The binder covers a patch of helices and connecting loops on a LuxR family regulatory protein from Shinella. Small and aliphatic side chains make up part of this surface, alongside exposed backbone groups and several charged residues. The binder is a nanobody of 114 residues, and both chains are numbered sequentially, without an antibody numbering scheme. All structures and binding outcomes described here come from computational prediction, not from measurement.

Target sequence: MTSTTQCPLPARLIEIVSLIADGLSAKEIAKRLGISPTTINNYIATAMAITGVHRSTALVATALRKGWIE

Starting nanobody: DVQLQESGGGLVQAGGSLRLSCAASGSVSSFYAMGWWRQAPGKEREFVARILRNGGTKLADSVKGRFTISIDSAENTLALQMNRLKPEDTAVYYCFAIDDNEYWGQGTQVTVSS

Modelled complex:
């Protein structure tokens, strides 16, 4: 069976992963999105927990493998 | 331990073209993403372009239609083709790459004279 491409991450978390792939730091992402760096770090931690990865850059790898960003 | 080295910068007249290259000490195909940022004196750094391992590209609005980002597998380099250059493109251009870590080059100067 082909795998579903349904993304378990909310759209906001995918947006953050895309910005990580653009080379933004958490502080720059926070400024871009108009929210606190603490909130960004919590979103990243949530995404890592959902996807089972241990580094924020690994979110990019997972998103690429699953087709969540392009 | 990855090293990135930019080349191809220089002085060019407005309307001209330059091609920047970024060589990596490892295979460029192994990174999740590679790209370019730039910084002009007295300004904050600015996103220019990036390419994902799946081939997806993104360019800043200010360079769309003039710049092209690509991977040159034969040369094992990331490239940025810059056409119709304007004085406002004058900056130091930095290459970046992402695997489990983030890597940045030391930059190459691009100067566009009117």
């Amino acid at each position: 069976m082909t795998s579903t491409t349904q993304c378990p991450l909310p759209a906001r978390l995918i947006e953050i992963v895309s910005l990580i792939a653009d080379g933004l730091s958490a502080k720059e992402i926070a400024k871009r999105l108009g929210i606190s760096p603490t909130t960004i770090n919590n979103y990243i931690a949530t995404a890592m927990a959902i996807t089972g990865v241990h580094r924020s850059t690994a979110l990019v790898a997972t998103a690429l493998r699953k087709g969540w960003i392009e | 331990d990855v090293q990135l080295q930019e080349s191809g910068g220089g002085l060019v007249q407005a309307g001209g073209s330059l091609r920047l290259s970024c060589a990596a000490s490892g295979s460029v195909s192994s990174f999740y993403a590679m790209g370019w940022w730039r910084q002009a004196p007295g300004k904050e750094r600015e996103f220019v372009a990036r390419i994902l391992r799946n081939g997806g590209t993104k360019l800043a609005d200010s360079v769309k239609g003039r710049f092209t980002i690509s991977i040159d597998s034969a040369e094992n380099t990331l490239a940025l083709q810059m056409n119709r250059l304007k004085p406002e493109d004058t900056a130091v251009y930095y290459c970046f790459a992402i695997d489990d870590n983030e890597y940045w080059g030391q930059g190459t100067q691009v100067t566009v004279s009117s």

In the starting model, the nanobody's W37, F47, R50, K58 and F96 gather around target D22, while its E44 and R45 form salt bridges with target K31 and E28. CDR1 and CDR2 approach target L64, and CDR3 runs past target R55 and T57. Each mutant is compared with the parent sequence, meaning the best design up to that point. Replacements are always in the nanobody.

The first mutant combines Y32V, F96Q and D100S. In CDR1, Y32 rests against target V60, A61 and L64. In CDR3, F96 lies on target D22 and G23, and the backbone of D100 hydrogen-bonds to target R55 and T57. The result is a predicted loss, and the parent stays. No reliable binding arrangement emerges. Removing two aromatic rings may leave too little packing surface, but the three effects cannot be separated.

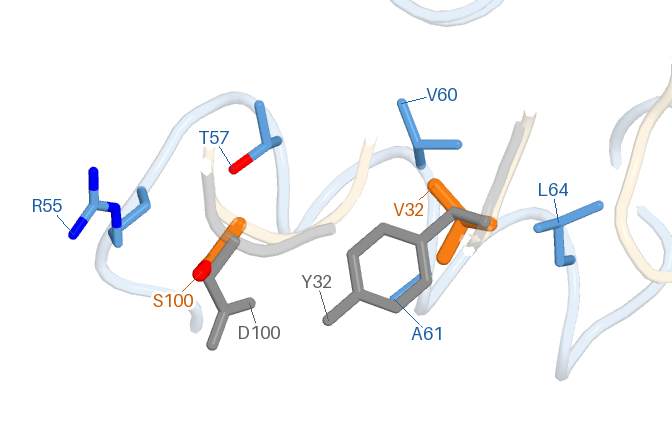
Y32V and D100S laid onto the parent's pose near target R55, T57, V60, A61 and L64, with old side chains in gray, new ones in orange and target residues in blue. Here and below, any dashes link polar atoms that lie close in one sampled model; some don't hold up in repeat predictions, and the text doesn't count them.

Y32F removes only the hydroxyl from the ring that meets target V60, A61 and L64. This also gives a predicted loss and is set aside. F32 still touches A61 and L64 but no longer V60, which suggests that covering the whole patch matters more than simply making the side chain less polar.

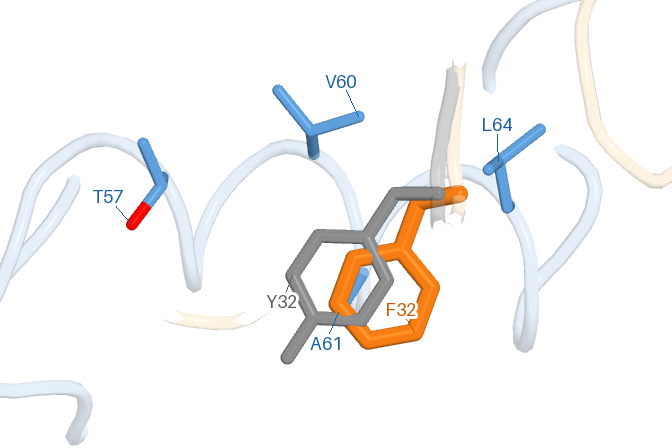
Y32F beside target T57, V60, A61 and L64.

The next mutant pairs F96V, at the ring over target D22 and G23, with D100A, where the backbone binds target R55 and T57. A large predicted loss follows. The nanobody cannot be placed with confidence. Valine may be too short to fill the ring's space, although alanine could also alter the shape of CDR3.

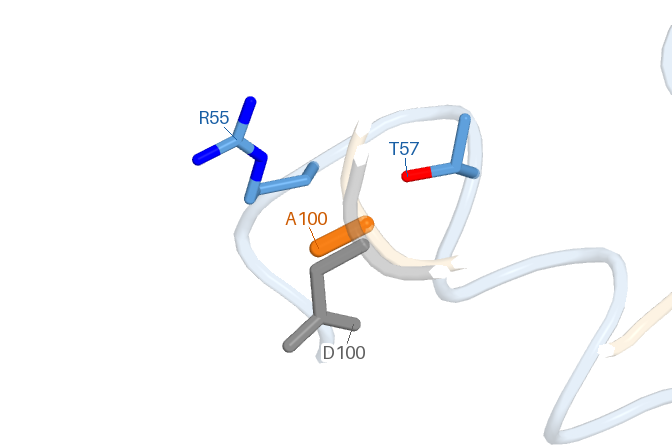
D100A laid onto the parent's pose, with target R55 and T57.

Y32L and D99L change the tyrosine on target V60, A61 and L64 and an aspartate whose backbone hydrogen-bonds to target T57. Together they bring a predicted gain, and this mutant becomes the parent sequence. L32 keeps all three contacts, whereas L99 loses the hydrogen bond and only grazes T57. A flexible aliphatic side chain plausibly suits the aliphatic patch, but either replacement could be responsible.

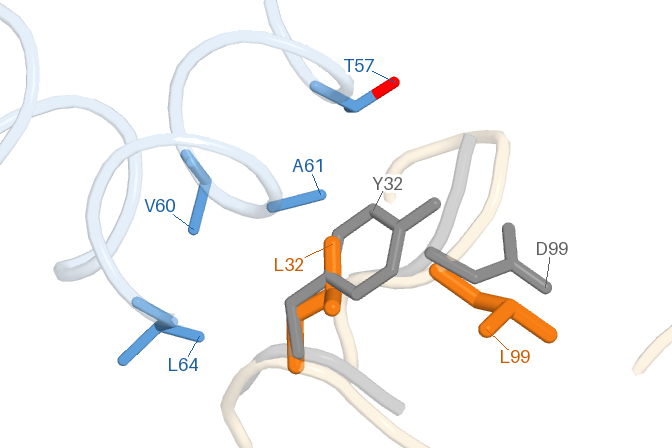
Y32L and D99L with target T57, V60, A61 and L64.

D100N exchanges an acid for its amide at the position that hydrogen-bonds to target R55 and T57. The prediction is essentially unchanged, so the parent is retained. N100 makes the same bonds. Because they involve the nanobody's backbone, the side chain's charge is probably dispensable.

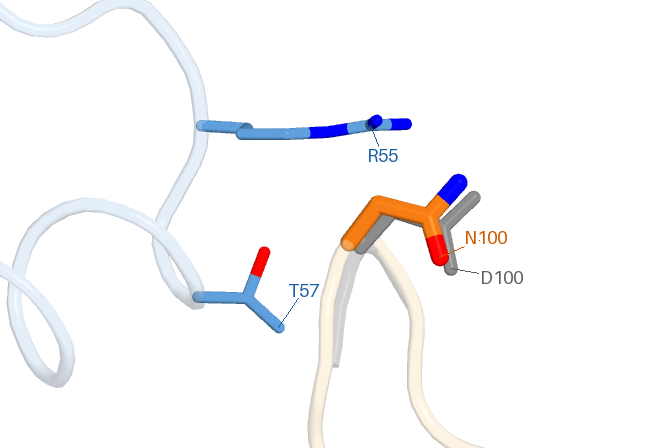
D100N next to target R55 and T57.

A33V adds two methyl groups to a CDR1 residue that scarcely reaches target A21. The predicted gain is large, and V33 enters the parent sequence. It now sits firmly against A21, probably filling a gap that alanine leaves open. Elsewhere, the hydrogen bond from nanobody N54 to the backbone of target I69 disappears, so improved nonpolar packing appears to outweigh one polar contact.

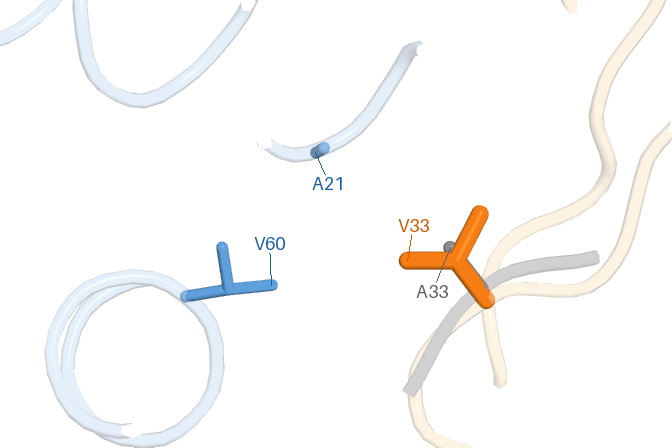
A33V with target A21 and V60.

In CDR3, I98V shortens a side chain that packs against target A21 and T57, and L99D restores aspartate at a position just brushing T57. This mutant shows a large predicted loss and is discarded. V98 has no consistent contact with the target, and D99 stays marginal without recovering its earlier hydrogen bond. The lost reach of isoleucine is a likely cause, though the returning charge may contribute.

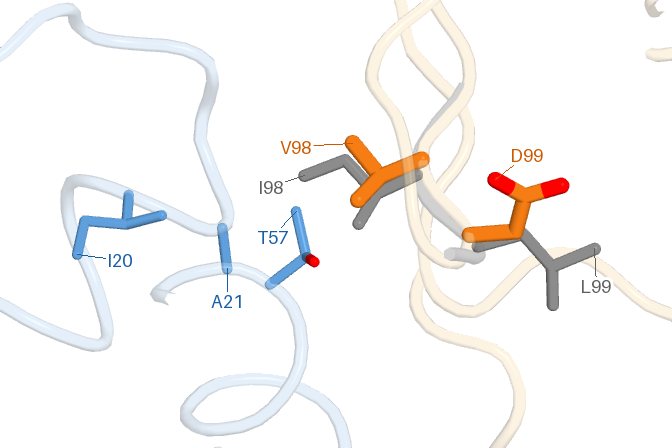
I98V and L99D near target I20, A21 and T57.

D100N returns together with E102V. The D100 backbone binds target R55 and T57, while E102 lies at the fringe of target I20, G23 and T57. There is no appreciable predicted change, and neither replacement is adopted. N100 preserves the backbone bonds and V102 only skims T57, consistent with neither acid contributing much.

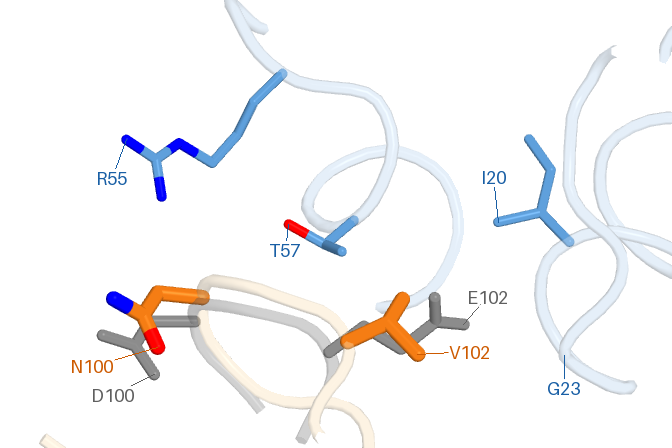
D100N and E102V with target I20, G23, R55 and T57.

R50Y replaces a CDR2 arginine that forms a salt bridge with target D22 and a hydrogen bond to the backbone of target E70. On its own it produces a large predicted loss, so R50 remains. The model finds no dependable placement for the mutant. Arginine's long, positively charged side chain can serve both partners, and a neutral, rigid ring presumably cannot.

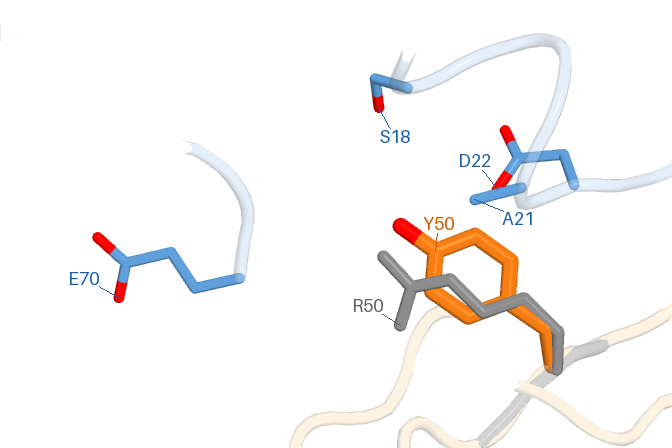
R50Y laid onto the parent's pose, with target S18, A21, D22 and E70.

Another mutant combines L32Y, N54R and E102H. L32 covers target V60, A61 and L64, N54 lightly touches target L64 and I69, and E102 makes only glancing contact with target I20, G23 and T57. The outcome is a predicted loss, leaving the parent in place. Y32 now packs only on A61, R54 brushes L64 and R65, and H102 settles against T57. Poorer coverage of the aliphatic patch could explain this, as could bringing a positive charge near target R65.

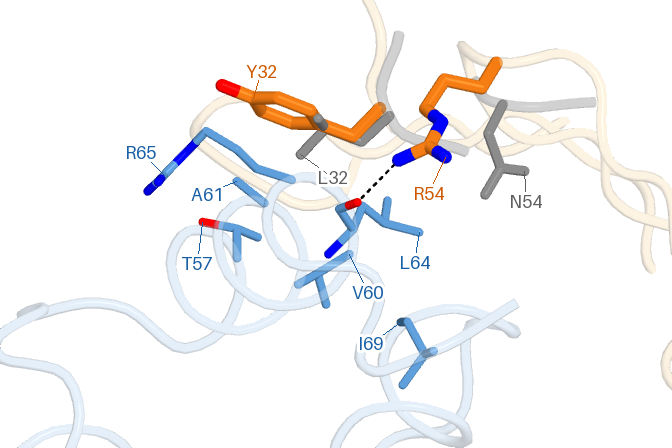
L32Y and N54R among target T57, V60, A61, L64, R65 and I69.

R50N and D100S alter the arginine linking target D22 and E70 and the aspartate whose backbone binds target R55 and T57. The pair is rejected with a large predicted loss. No convincing complex is modelled. Asparagine lacks both the charge and the length of arginine, which fits the result for R50Y, but serine's share is unknown.

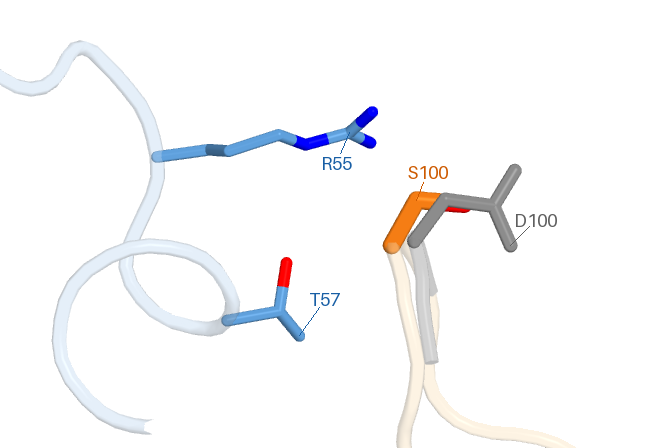
D100S laid onto the parent's pose beside target R55 and T57.

D100N is next paired with N101Y. D100 binds target R55 and T57 through its backbone, and N101 also hydrogen-bonds to R55. This brings a predicted loss, and the parent stands. N100 keeps its bonds, while Y101 packs against R55 without hydrogen-bonding to it. Since D100N makes little difference in earlier mutants, the likely cost is trading a polar bond for ring contact at position 101.

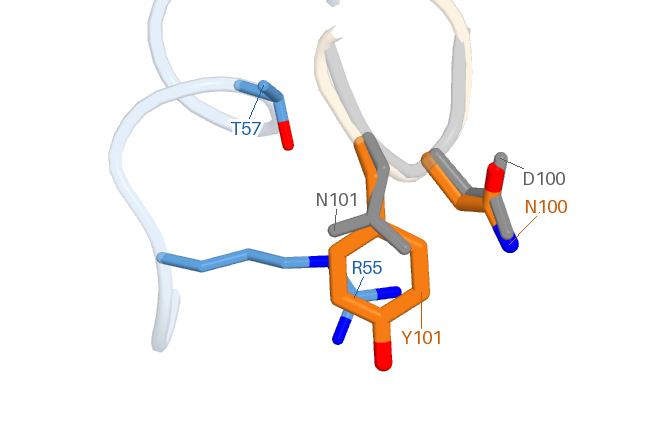
D100N and N101Y with target R55 and T57.

F96Y, D100N and E102V together change the ring on target D22 and G23, the residue bonded to target R55 and T57, and the glutamate at the edge of the interface. A predicted gain results, and all three pass into the parent sequence. Y96 retains the packing and adds hydrogen bonds to the backbone of target A21 and D22, while N100 keeps its backbone bonds and V102 stays peripheral. D100N with E102V is neutral in the same parent, so the comparison points to F96Y. Its hydroxyl probably finds backbone partners without disturbing the ring's fit.

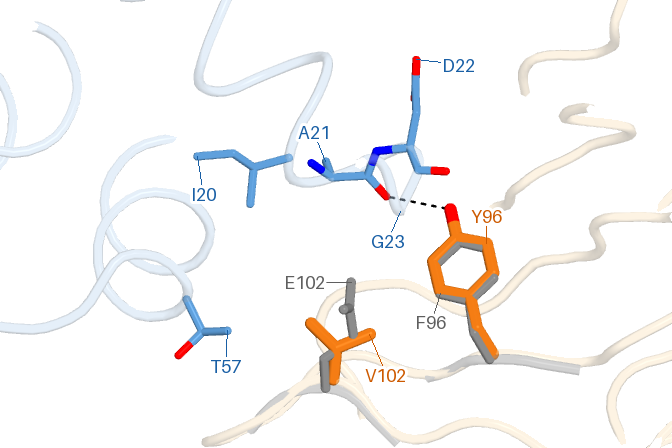
F96Y and E102V with target I20, A21, D22, G23 and T57.

L32V, N54T and Y96S affect all three CDRs. L32 lies on target V60, A61 and L64, N54 grazes target L64 and I69, and Y96 packs on target D22 and G23 while bonding to the backbone of A21 and D22. The combination suffers a large predicted loss and is dropped. Its position on the target is uncertain. Shorter side chains at 32 and 96 probably leave gaps, and serine would hold its hydroxyl far short of where tyrosine places it.

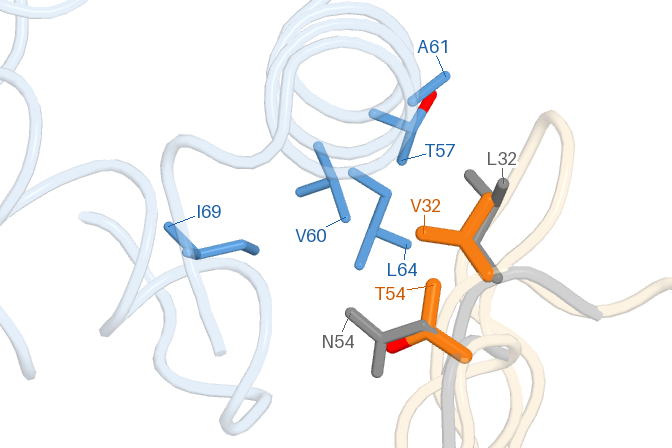
L32V and N54T laid onto the parent's pose near target T57, V60, A61, L64 and I69.

Y96G removes the side chain that meets target A21, D22 and G23, and N101L replaces the amide bonded to target R55. Here the predicted loss is large, so the parent is kept. The model again settles on no trustworthy complex. Glycine offers no ring and leucine no side-chain hydrogen bond, and either deficit could matter.

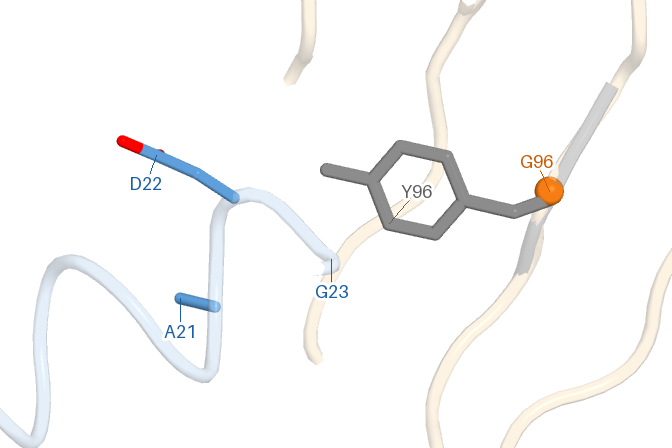
Y96G laid onto the parent's pose, with target A21, D22 and G23.

L32Y, V33L and R50P change the leucine on target V60, A61 and L64, the valine on target A21, and the arginine that binds target D22 and E70. They yield a large predicted loss and are not kept. No binding arrangement can be assigned with confidence. Proline removes the salt bridge and may distort the nanobody's backbone, while the larger CDR1 residues may crowd the interface.

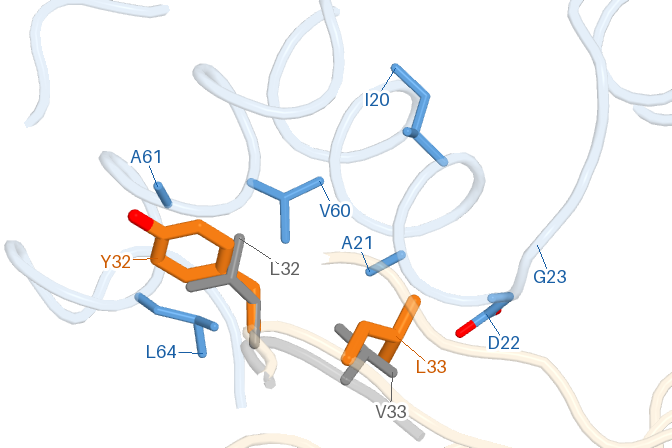
L32Y and V33L laid onto the parent's pose, with target I20, A21, D22, G23, V60, A61 and L64.

The best design overall carries Y32L, A33V, F96Y, D99L, D100N and E102V. It shows a large predicted gain over the starting nanobody, and its interface is modelled with confidence.

Final nanobody: DVQLQESGGGLVQAGGSLRLSCAASGSVSSFLVMGWWRQAPGKEREFVARILRNGGTKLADSVKGRFTISIDSAENTLALQMNRLKPEDTAVYYCYAILNNVYWGQGTQVTVSS

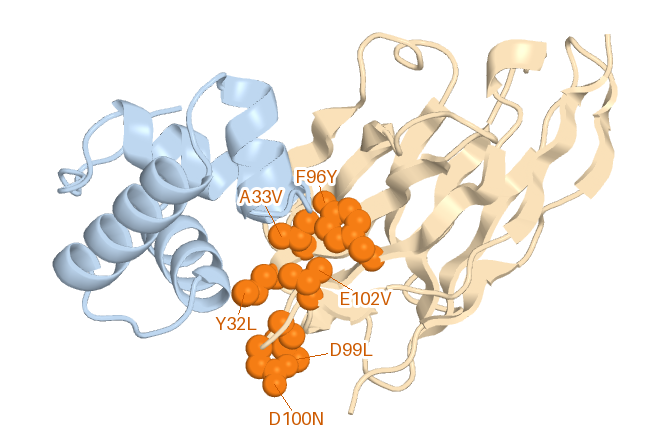
The whole final complex, with the target in pale blue, the nanobody in pale orange and the side chains that differ from the start as orange spheres.

For this target, the predictions favor a binder that surrounds D22 with charge and aromatic packing. Nanobody R50 supplies a salt bridge, and tyrosine at 96 combines a ring with hydrogen bonds to the target's backbone. Nanobody W37, F47 and K58 also meet D22, E44 and R45 pair with target K31 and E28, and L52 packs on target L64 and E70, although none of these positions is varied here.

The target's nonpolar surface appears to want aliphatic side chains of the proper reach: leucine at binder position 32 for V60, A61 and L64, valine at 33 for A21, and isoleucine at 98 for A21 and T57. Near target R55, the predictions favor asparagine at 101 and either aspartate or asparagine at 100, while position 102 tolerates glutamate or valine. They argue against replacing R50 and, on evidence from combined replacements, against losing the ring at 96, shortening the side chains at 32 or 98, or giving up the hydrogen bond at 101.